The starting design is an antibody Fv modelled against the bacterial ribonuclease VapC. Every structure and outcome here is a computed prediction, with no experimental measurement behind it.

Target: MFVNASAVISIIDGEEDAVVLSARMTQASPIYISPVVIFETVAGLARKRASPMEVAERSVDIFIEQTDAQIIDITAEIGRHAVNAFNTFGRGRHKASLNMGDCFAYACAKAHNMPLLLKGNDFPYTDIEVA

Starting design: VH: QVQLQQSGAEVKKPGESLKISCEASGYTFTSYKIGWVRQMPGKGLEWMGIINPGDGKIRYSPPFQGQVTITADRSITTAYLEWSSLKASDTAMYYCARSGIIELFEPLDPWGQGTLVTVSS VL: DIQMTQSPDSLAVSLGERATINCESSQTVSDPLFRKDFLAWYQQKPGQPPKLLISWASRRASGVPDRFSGSGSGTSFTLTISSLQAEDVAVYYCQQHLHYPWTFGQGTRLEIK

Backbone model:
């Protein structure tokens, strides 16, 4: 299962759906994230909580350690999949309105043929399985 | 109901091998971790290590790294603790315990009943 | 590694009186963004496996009587039994589960005075 930044932020922050997301993630070991997810999660948490980046990085490191999350490398092939995802489902092009981070999450999940765990409504309008 | 059933007590001699078991039931085995805890006679609890049966990842406490082997068999929902050559200092009670249930990062719950291992000449 | 130190090593308390057990960690076992204390308390009665009493420093496990309470944050934590009962004779352990390797305190033996 590939886990998008929106889901990781929700779990760490203890948002309303954190328990449901955590349960779904626990049922689908092993879990995968990418360097883009790490960046977006650290930046998003730091902004949301007005915390130093270093504090947010430690919280993301705890998440990775505790869940045994495996990190998928962003390859040139995944980059091309993300461009195709943006052209097909991107903001200003499709109802799904995917941003850059969403397109990379889509690309990672697609390239590795795995379901995608996220928080939000955009991915139901795509061809990817939402966990 | 979630249950961890451990194998029976063992009496061994120094140098013998041993593999003790912890059979899990009542939940999805690959979705939770199994930890092992040692308690020497009259002593406290020592965390030995933990296995994730979903991906086979193992983490050992440093004193136990290279001293024991933790494994799991997903097909029979069972975790194992193994010694290749027992020492008298391995005489102890050994517990298995599950990590978490719904919320990630939960502490150890439930615990198995324990397996007493006695190593003497 | 995070070291856990309990105090006292043993105590004797009269039935119906308050028992207090302290646990100190060598570094924080809390995270400000998770807003959780990764600290658990276990009870081990004679001849029995340990049983979870308290998770997240203060949350009672299912079936644990109201007389048990946990408090504290960061590096300093307390288990309190508000009115000691005979069945509370046990050894009590704190444990951090923030970072591997997970570690236990040395234990506190509680007896009836």
């Amino acid at each position: 299962m590939f886990v998008n930044a929106s889901a990781v932020i929700s779990i760490i922050d203890g948002e309303e759906d954190a328990v449901v997301l955590s349960a779904r993630m626990t049922q689908a070991s092993p879990i995968y994230i990418s360097p883009v997810v790490i960046f977006e999660t650290v930046a998003g948490l730091a902004r949301k909580r007005a915390s130093p980046m270093e504090v947010a990085e430690r919280s993301v490191d705890i998440f990775i350690e505790q869940t045994d999350a495996q990190i998928i490398d962003i390859t040139a092939e995944i980059g091309r999949h993300a461009v195709n995802a943006f052209n097909t489902f991107g903001r200003g092009r499709h109802k799904a309105s995917l941003n850059m981070g969403d397109c990379f999450a889509y690309a990672c999940a697609k390239a590795h043929n795995m379901p995608l765990l996220l928080k939000g409504n955009d991915f139901p309008y795509t061809d990817i399985e939402v966990a | 109901q979630v249950q961890l059933q451990q194998s029976g007590a063992e009496v061994k001699k120094p140098g013998e091998s041993l593999k003790i078991s912890c059979e899990a039931s009542g939940y999805t085995f690959t979705s939770y971790k199994i930890g092992w805890v040692r308690q020497m006679p009259g002593k406290g609890l020592e965390w030995m290590g933990i296995i994730n049966p979903g991906d086979g990842k193992i983490r050992y406490s440093p004193p136990f790294q290279g001293q024991v082997t933790i494994t799991a068999d997903r097909s029979i929902t069972t975790a194992y603790l193994e010694w290749s050559s027992l020492k008298a200092s391995d005489t102890a009670m050994y517990y298995c315990a599950r990590s978490g249930i719904i919320e990630l990062f939960e502490p150890l719950d439930p615990w198995g009943q324990g397996t007493l291992v006695t190593v003497s000449s | 590694d995070i070291q856990m130190t309990q105090s006292p090593d043993s105590l004797a308390v009269s039935l119906g009186e308050r028992a207090t057990i302290n646990c100190e960690s060598s570094q924080t076992v809390s995270d400000p963004l998770f807003r959780k204390d990764f600290l658990a308390w276990y009870q081990q009665k004679p001849g029995q496996p340990p049983k979870l009493l308290i998770s997240w420093a203060s949350r009672r496990a299912s079936g644990v009587p109201d007389r048990f309470s946990g408090s504290g944050s960061g590096t300093s934590f307390t288990l309190t039994i508000s009115s000691l009962q005979a069945e509370d004779v046990a050894v009590y352990y704190c444990q951090q589960h923030l970072h591997y390797p997970w570690t236990f305190g040395q234990g506190t033996r509680l007896e009836i005075k």

The prefixes H: and L: mark the binder's heavy and light chains, and target residues have no prefix. Numbering runs sequentially along each chain.

The Fv sits on the target helix spanning V55 to T67. From CDR-L1, L:D31, L:L33 and L:F34 gather around S59, while L:R35 forms a salt bridge with D13. CDR-L3 meets I62, E65 and Q66, and CDR-H3 covers F63, Q66 and T67 and reaches S22 and M25. Just past the helix, D68 pairs with H:K33 and H:R59.

Is L:L33V a gain, a loss or a wash?

Prediction: A loss. In CDR-L1, the leucine rests against R49, V55, A56 and S59. Valine keeps R49 and S59, adding L45 and a backbone hydrogen bond to R49, but gives up V55 and A56. Being shorter and branched nearer the backbone, it probably fits this patch less well. The leucine stays.

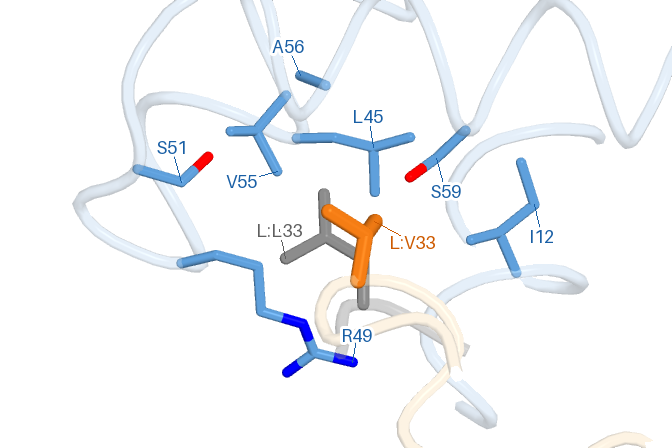
L:L33V near R49, V55, A56 and S59, with the old side chain gray, the new one orange and target residues blue. Throughout, dashed lines are the polar contacts of just the one model drawn; the text goes by what most predictions agree on, which may be fewer bonds.

Which binds more strongly, L:Y100H or the best design so far?

Prediction: The best design so far, which is still the starting one. This CDR-L3 tyrosine lies against E65 and makes a backbone hydrogen bond to it, whereas histidine only grazes E65 and Q66. The heavy chain picks up some contacts, but others go, including the backbone hydrogen bond from L:H97 to Q66. The smaller ring may support the loop less well.

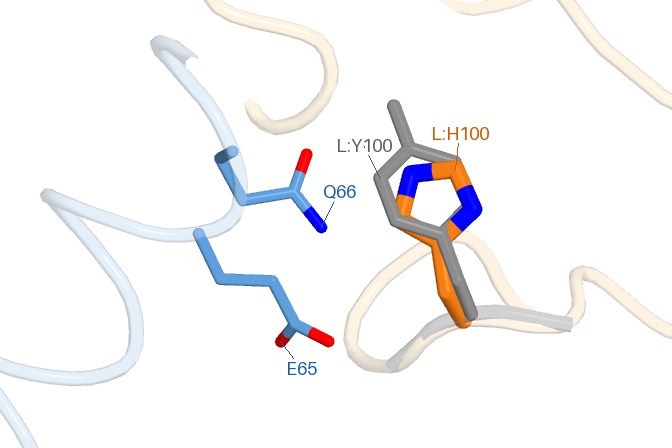
L:Y100H beside E65 and Q66.

Is there any binding benefit from L:L98N?

Prediction: None; it is a large liability. The CDR-L3 leucine leans on I62 while its backbone hydrogen-bonds to Q66. With asparagine, the binder cannot be placed reliably, so there are no new contacts to read. A likely cause is that a polar amide, although similar in size, makes a poor partner for the hydrophobic I62.

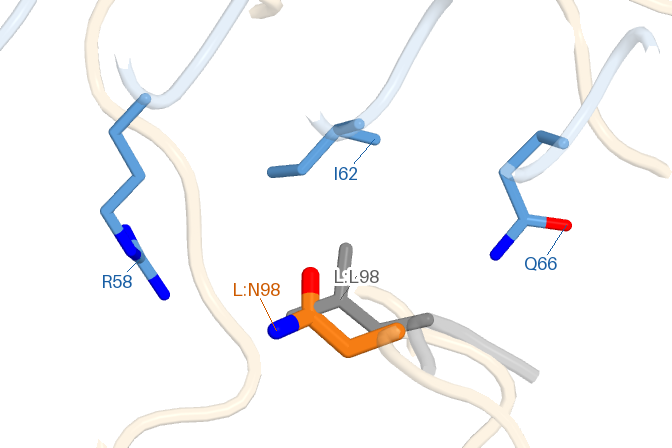
L:L98N with R58, I62 and Q66.

A quick check on L:F34E: gain, loss or wash?

Prediction: A large loss. This CDR-L1 phenylalanine nestles among I12, S59, I62 and F63, a mostly nonpolar surface. The glutamate variant yields no trustworthy complex. Burying a carboxylate without a positive partner is costly, which may compound the loss of the ring.

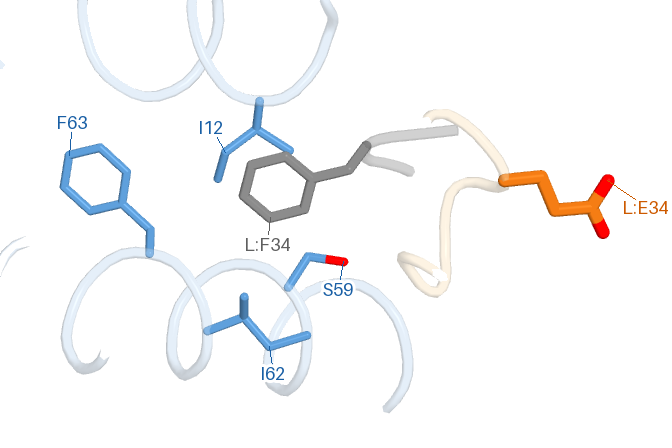
L:F34E laid onto the earlier design's pose, among I12, S59, I62 and F63.

How does L:L33F rank against the best design so far?

Prediction: The variant binds more weakly. Phenylalanine retains the leucine's neighbours, R49, V55, A56 and S59, and adds I12 and L45, so the contacts alone do not explain the result. Since a smaller and a larger hydrophobic residue both fall short, the site seems to prefer leucine's particular shape.

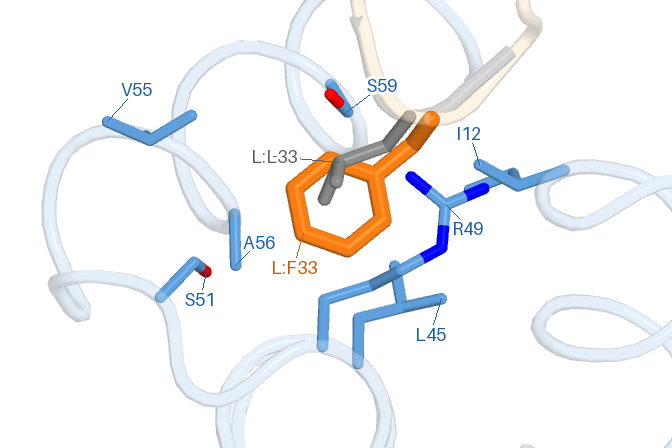
L:L33F with I12, L45, R49, V55, A56 and S59.

Does L:D31F offer any binding benefit?

Prediction: No, it does considerable harm. The CDR-L1 aspartate hydrogen-bonds to S59 and touches I62, and its replacement leaves the bound arrangement uncertain. Phenylalanine cannot supply that hydrogen bond, and its bulk may crowd the helix despite the hydrophobic residues nearby.

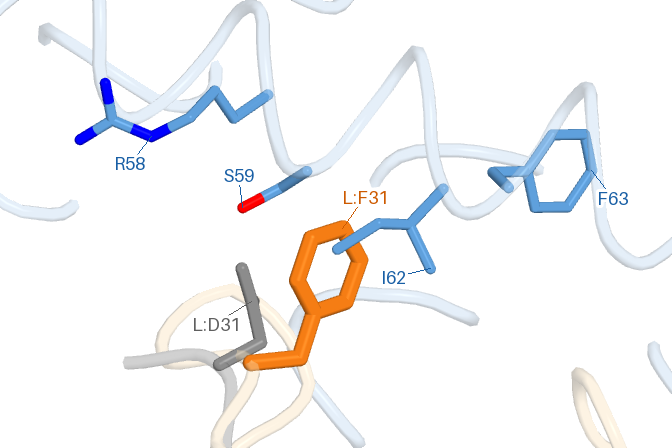
L:D31F superimposed on the earlier design's pose, near R58, S59, I62 and F63.

Does H:G54R come out as a gain, a loss or a wash?

Prediction: A large loss. This CDR-H2 glycine hardly meets S29, yet with arginine no dependable binding geometry emerges. Glycine fits tight spaces and allows backbone turns that other residues resist, and either property could matter here. The starting design remains the best design so far.

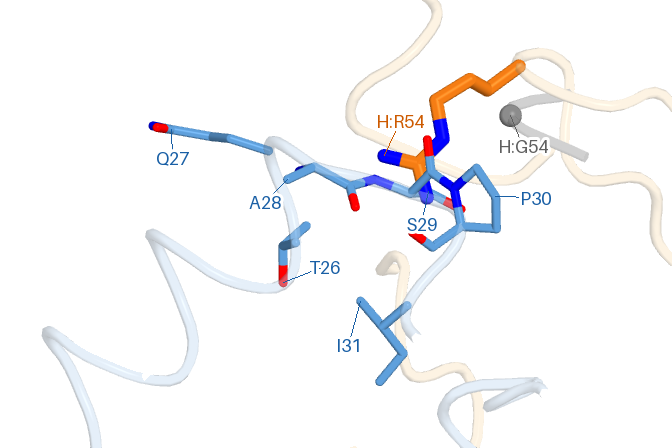
H:G54R laid onto the earlier design's pose, beside the target stretch from T26 to I31.

Between H:D55S and the best design so far, which binds more strongly?

Prediction: The variant appears stronger. The CDR-H2 aspartate sits against P30, while serine just brushes S29 and D68. Nearby, H:N52 trades its hydrogen bond to S29 for contact with D68, and L:H99 loses its hold on I62 and E65. These shifts do not obviously add up to a gain, but removing a negative charge near D68 may ease repulsion. H:D55S is carried forward.

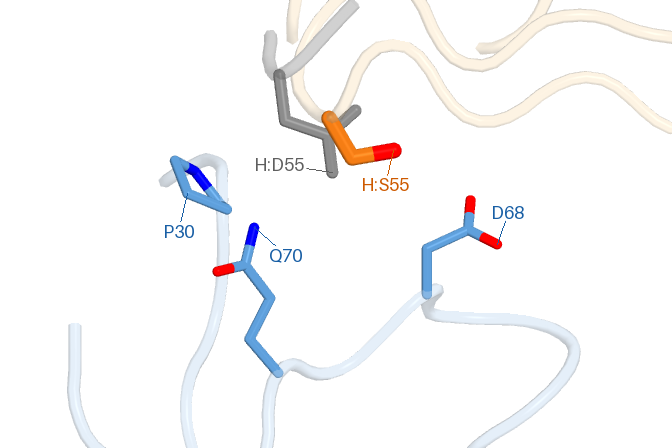
H:D55S near P30, D68 and Q70.

Is anything gained from L:Y100I?

Prediction: No, it is a serious liability. The tyrosine still lies against E65, but isoleucine finds no lasting contact with the target. A new salt bridge between H:K57 and D68 does not rescue the design. Together with the histidine result, this suggests that the position needs the reach and broad face of tyrosine, which is kept.

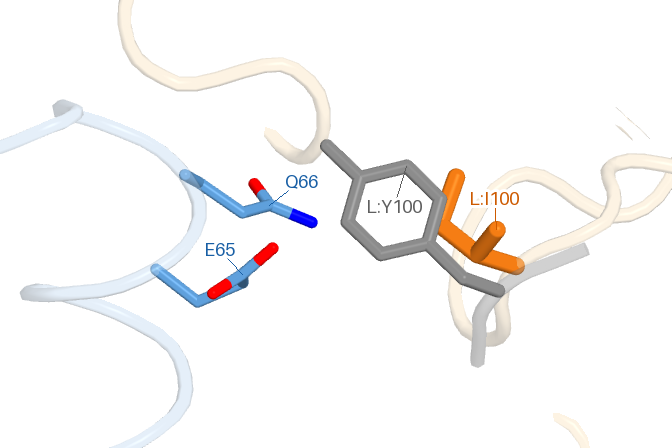
L:Y100I beside E65 and Q66.

Taken together, is H:K33W/H:G54Y a gain, a loss or a wash?

Prediction: A large loss. In CDR-H1, H:K33 forms a salt bridge with D68 and a hydrogen bond to the backbone of Q66, while H:G54 only skims S29 and P30. The variant has no reliable placement on the target. Tryptophan removes a well-paired charge, and tyrosine adds bulk where arginine has already fared badly. Either edit could be responsible, and this trial cannot separate them. Neither is kept.

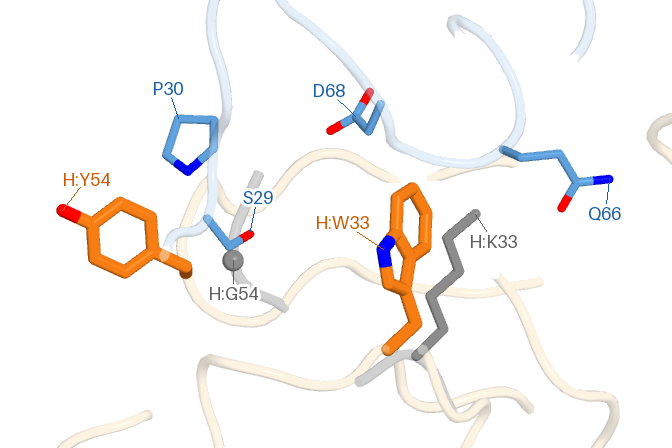
H:K33W/H:G54Y with S29, P30, Q66 and D68.

Set L:W102F against the best design so far: which binds more strongly?

Prediction: The variant looks stronger. Both the old and the new ring at this CDR-L3 position make only glancing contact with Q66, so the interface offers no clear explanation. The smaller ring may let the neighbouring loops settle more comfortably. L:W102F joins H:D55S.

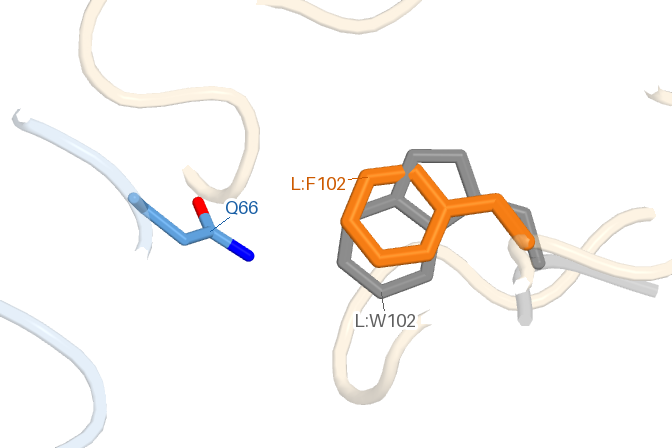
L:W102F near Q66.

Does binding benefit from H:S99R/H:E106D?

Prediction: Yes, a benefit is expected. Neither CDR-H3 position has a consistent target contact beforehand. Afterwards H:R99 hydrogen-bonds to Q66, while H:D106 stays out of steady contact. H:L104 also gains contact with S22, and H:I101 leaves T26. Arginine's long reach to the glutamine is a plausible source of the gain, but the shorter acid might help shape the loop, so the credit belongs to the pair. Both are carried forward.

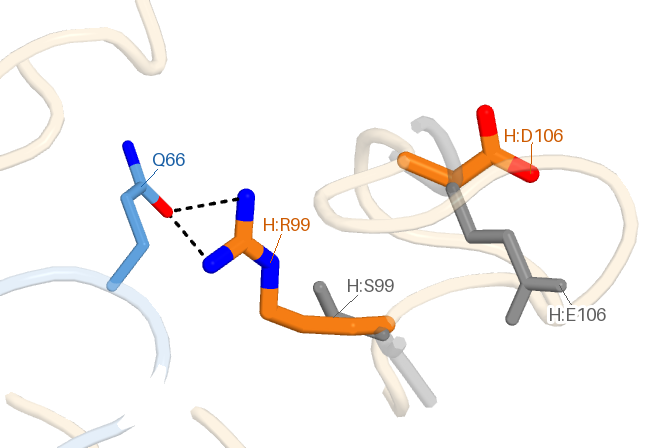
H:S99R/H:E106D with Q66.

Which is the stronger binder, H:K57F or the best design so far?

Prediction: Neither; they look about equivalent. Lysine and phenylalanine both rest against D68 from CDR-H2. The variant gains contact between H:S55 and P30 and a backbone hydrogen bond from L:Y100 to E65, but loses the salt bridge between H:R59 and D68. These changes may cancel out, and the lysine stays.

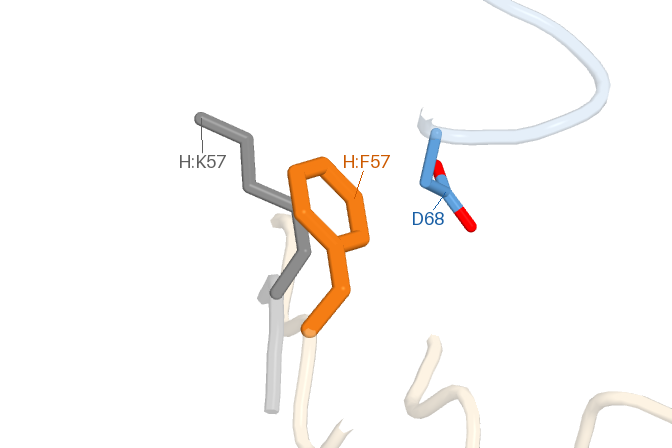
H:K57F beside D68.

Would H:F105L bring any binding benefit?

Prediction: None; it is a liability. The CDR-H3 phenylalanine spans F63, Q66 and T67, of which leucine keeps only Q66. H:L104 picks up F63 but leaves S22, and L:H99 loses its hydrogen bond to E65. The aromatic ring appears to cover the end of the helix better than leucine can, and the edit is dropped.

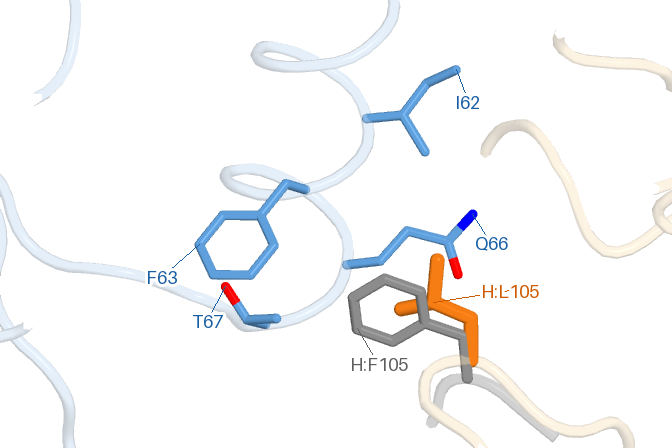
H:F105L with I62, F63, Q66 and T67.

The best design overall carries H:D55S/H:S99R/H:E106D/L:W102F. It is predicted to bind far better than the starting design, and its interface is modelled with confidence.

Final design: VH: QVQLQQSGAEVKKPGESLKISCEASGYTFTSYKIGWVRQMPGKGLEWMGIINPGSGKIRYSPPFQGQVTITADRSITTAYLEWSSLKASDTAMYYCARRGIIELFDPLDPWGQGTLVTVSS VL: DIQMTQSPDSLAVSLGERATINCESSQTVSDPLFRKDFLAWYQQKPGQPPKLLISWASRRASGVPDRFSGSGSGTSFTLTISSLQAEDVAVYYCQQHLHYPFTFGQGTRLEIK

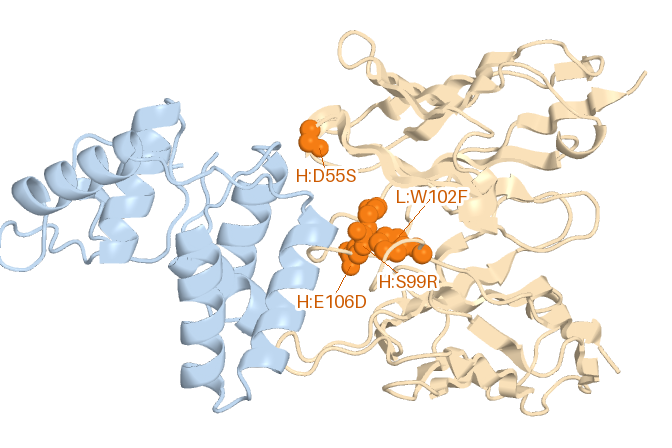
The whole final complex, with the target pale blue, the binder pale orange and the side chains that differ from the start as orange spheres.

Against this target, the predictions favor well-fitted hydrophobic side chains along the helix from V55 to T67: leucine at L:33 and L:98, and phenylalanine at L:34 and H:105. They also favor tyrosine at L:100, against E65. Polar contacts frame this surface, with L:D31 bonding to S59, L:R35 pairing with D13, and H:K33 and H:R59 pairing with D68, although no trial edits L:R35 or H:R59. Q66 is a hub, hydrogen-bonded by the CDR-L3 backbone, H:K33 and H:R99.

The predicted gains come from positions with little initial contact: a small neutral serine at H:55, the smaller aromatic phenylalanine at L:102, and arginine at H:99 together with aspartate at H:106. H:57 accepts lysine or phenylalanine. The predictions argue against polar or charged replacements for the hydrophobic residues around I62, bulky side chains at L:31 or H:54, resizing L:L33, and giving up the large rings at L:100 and H:105.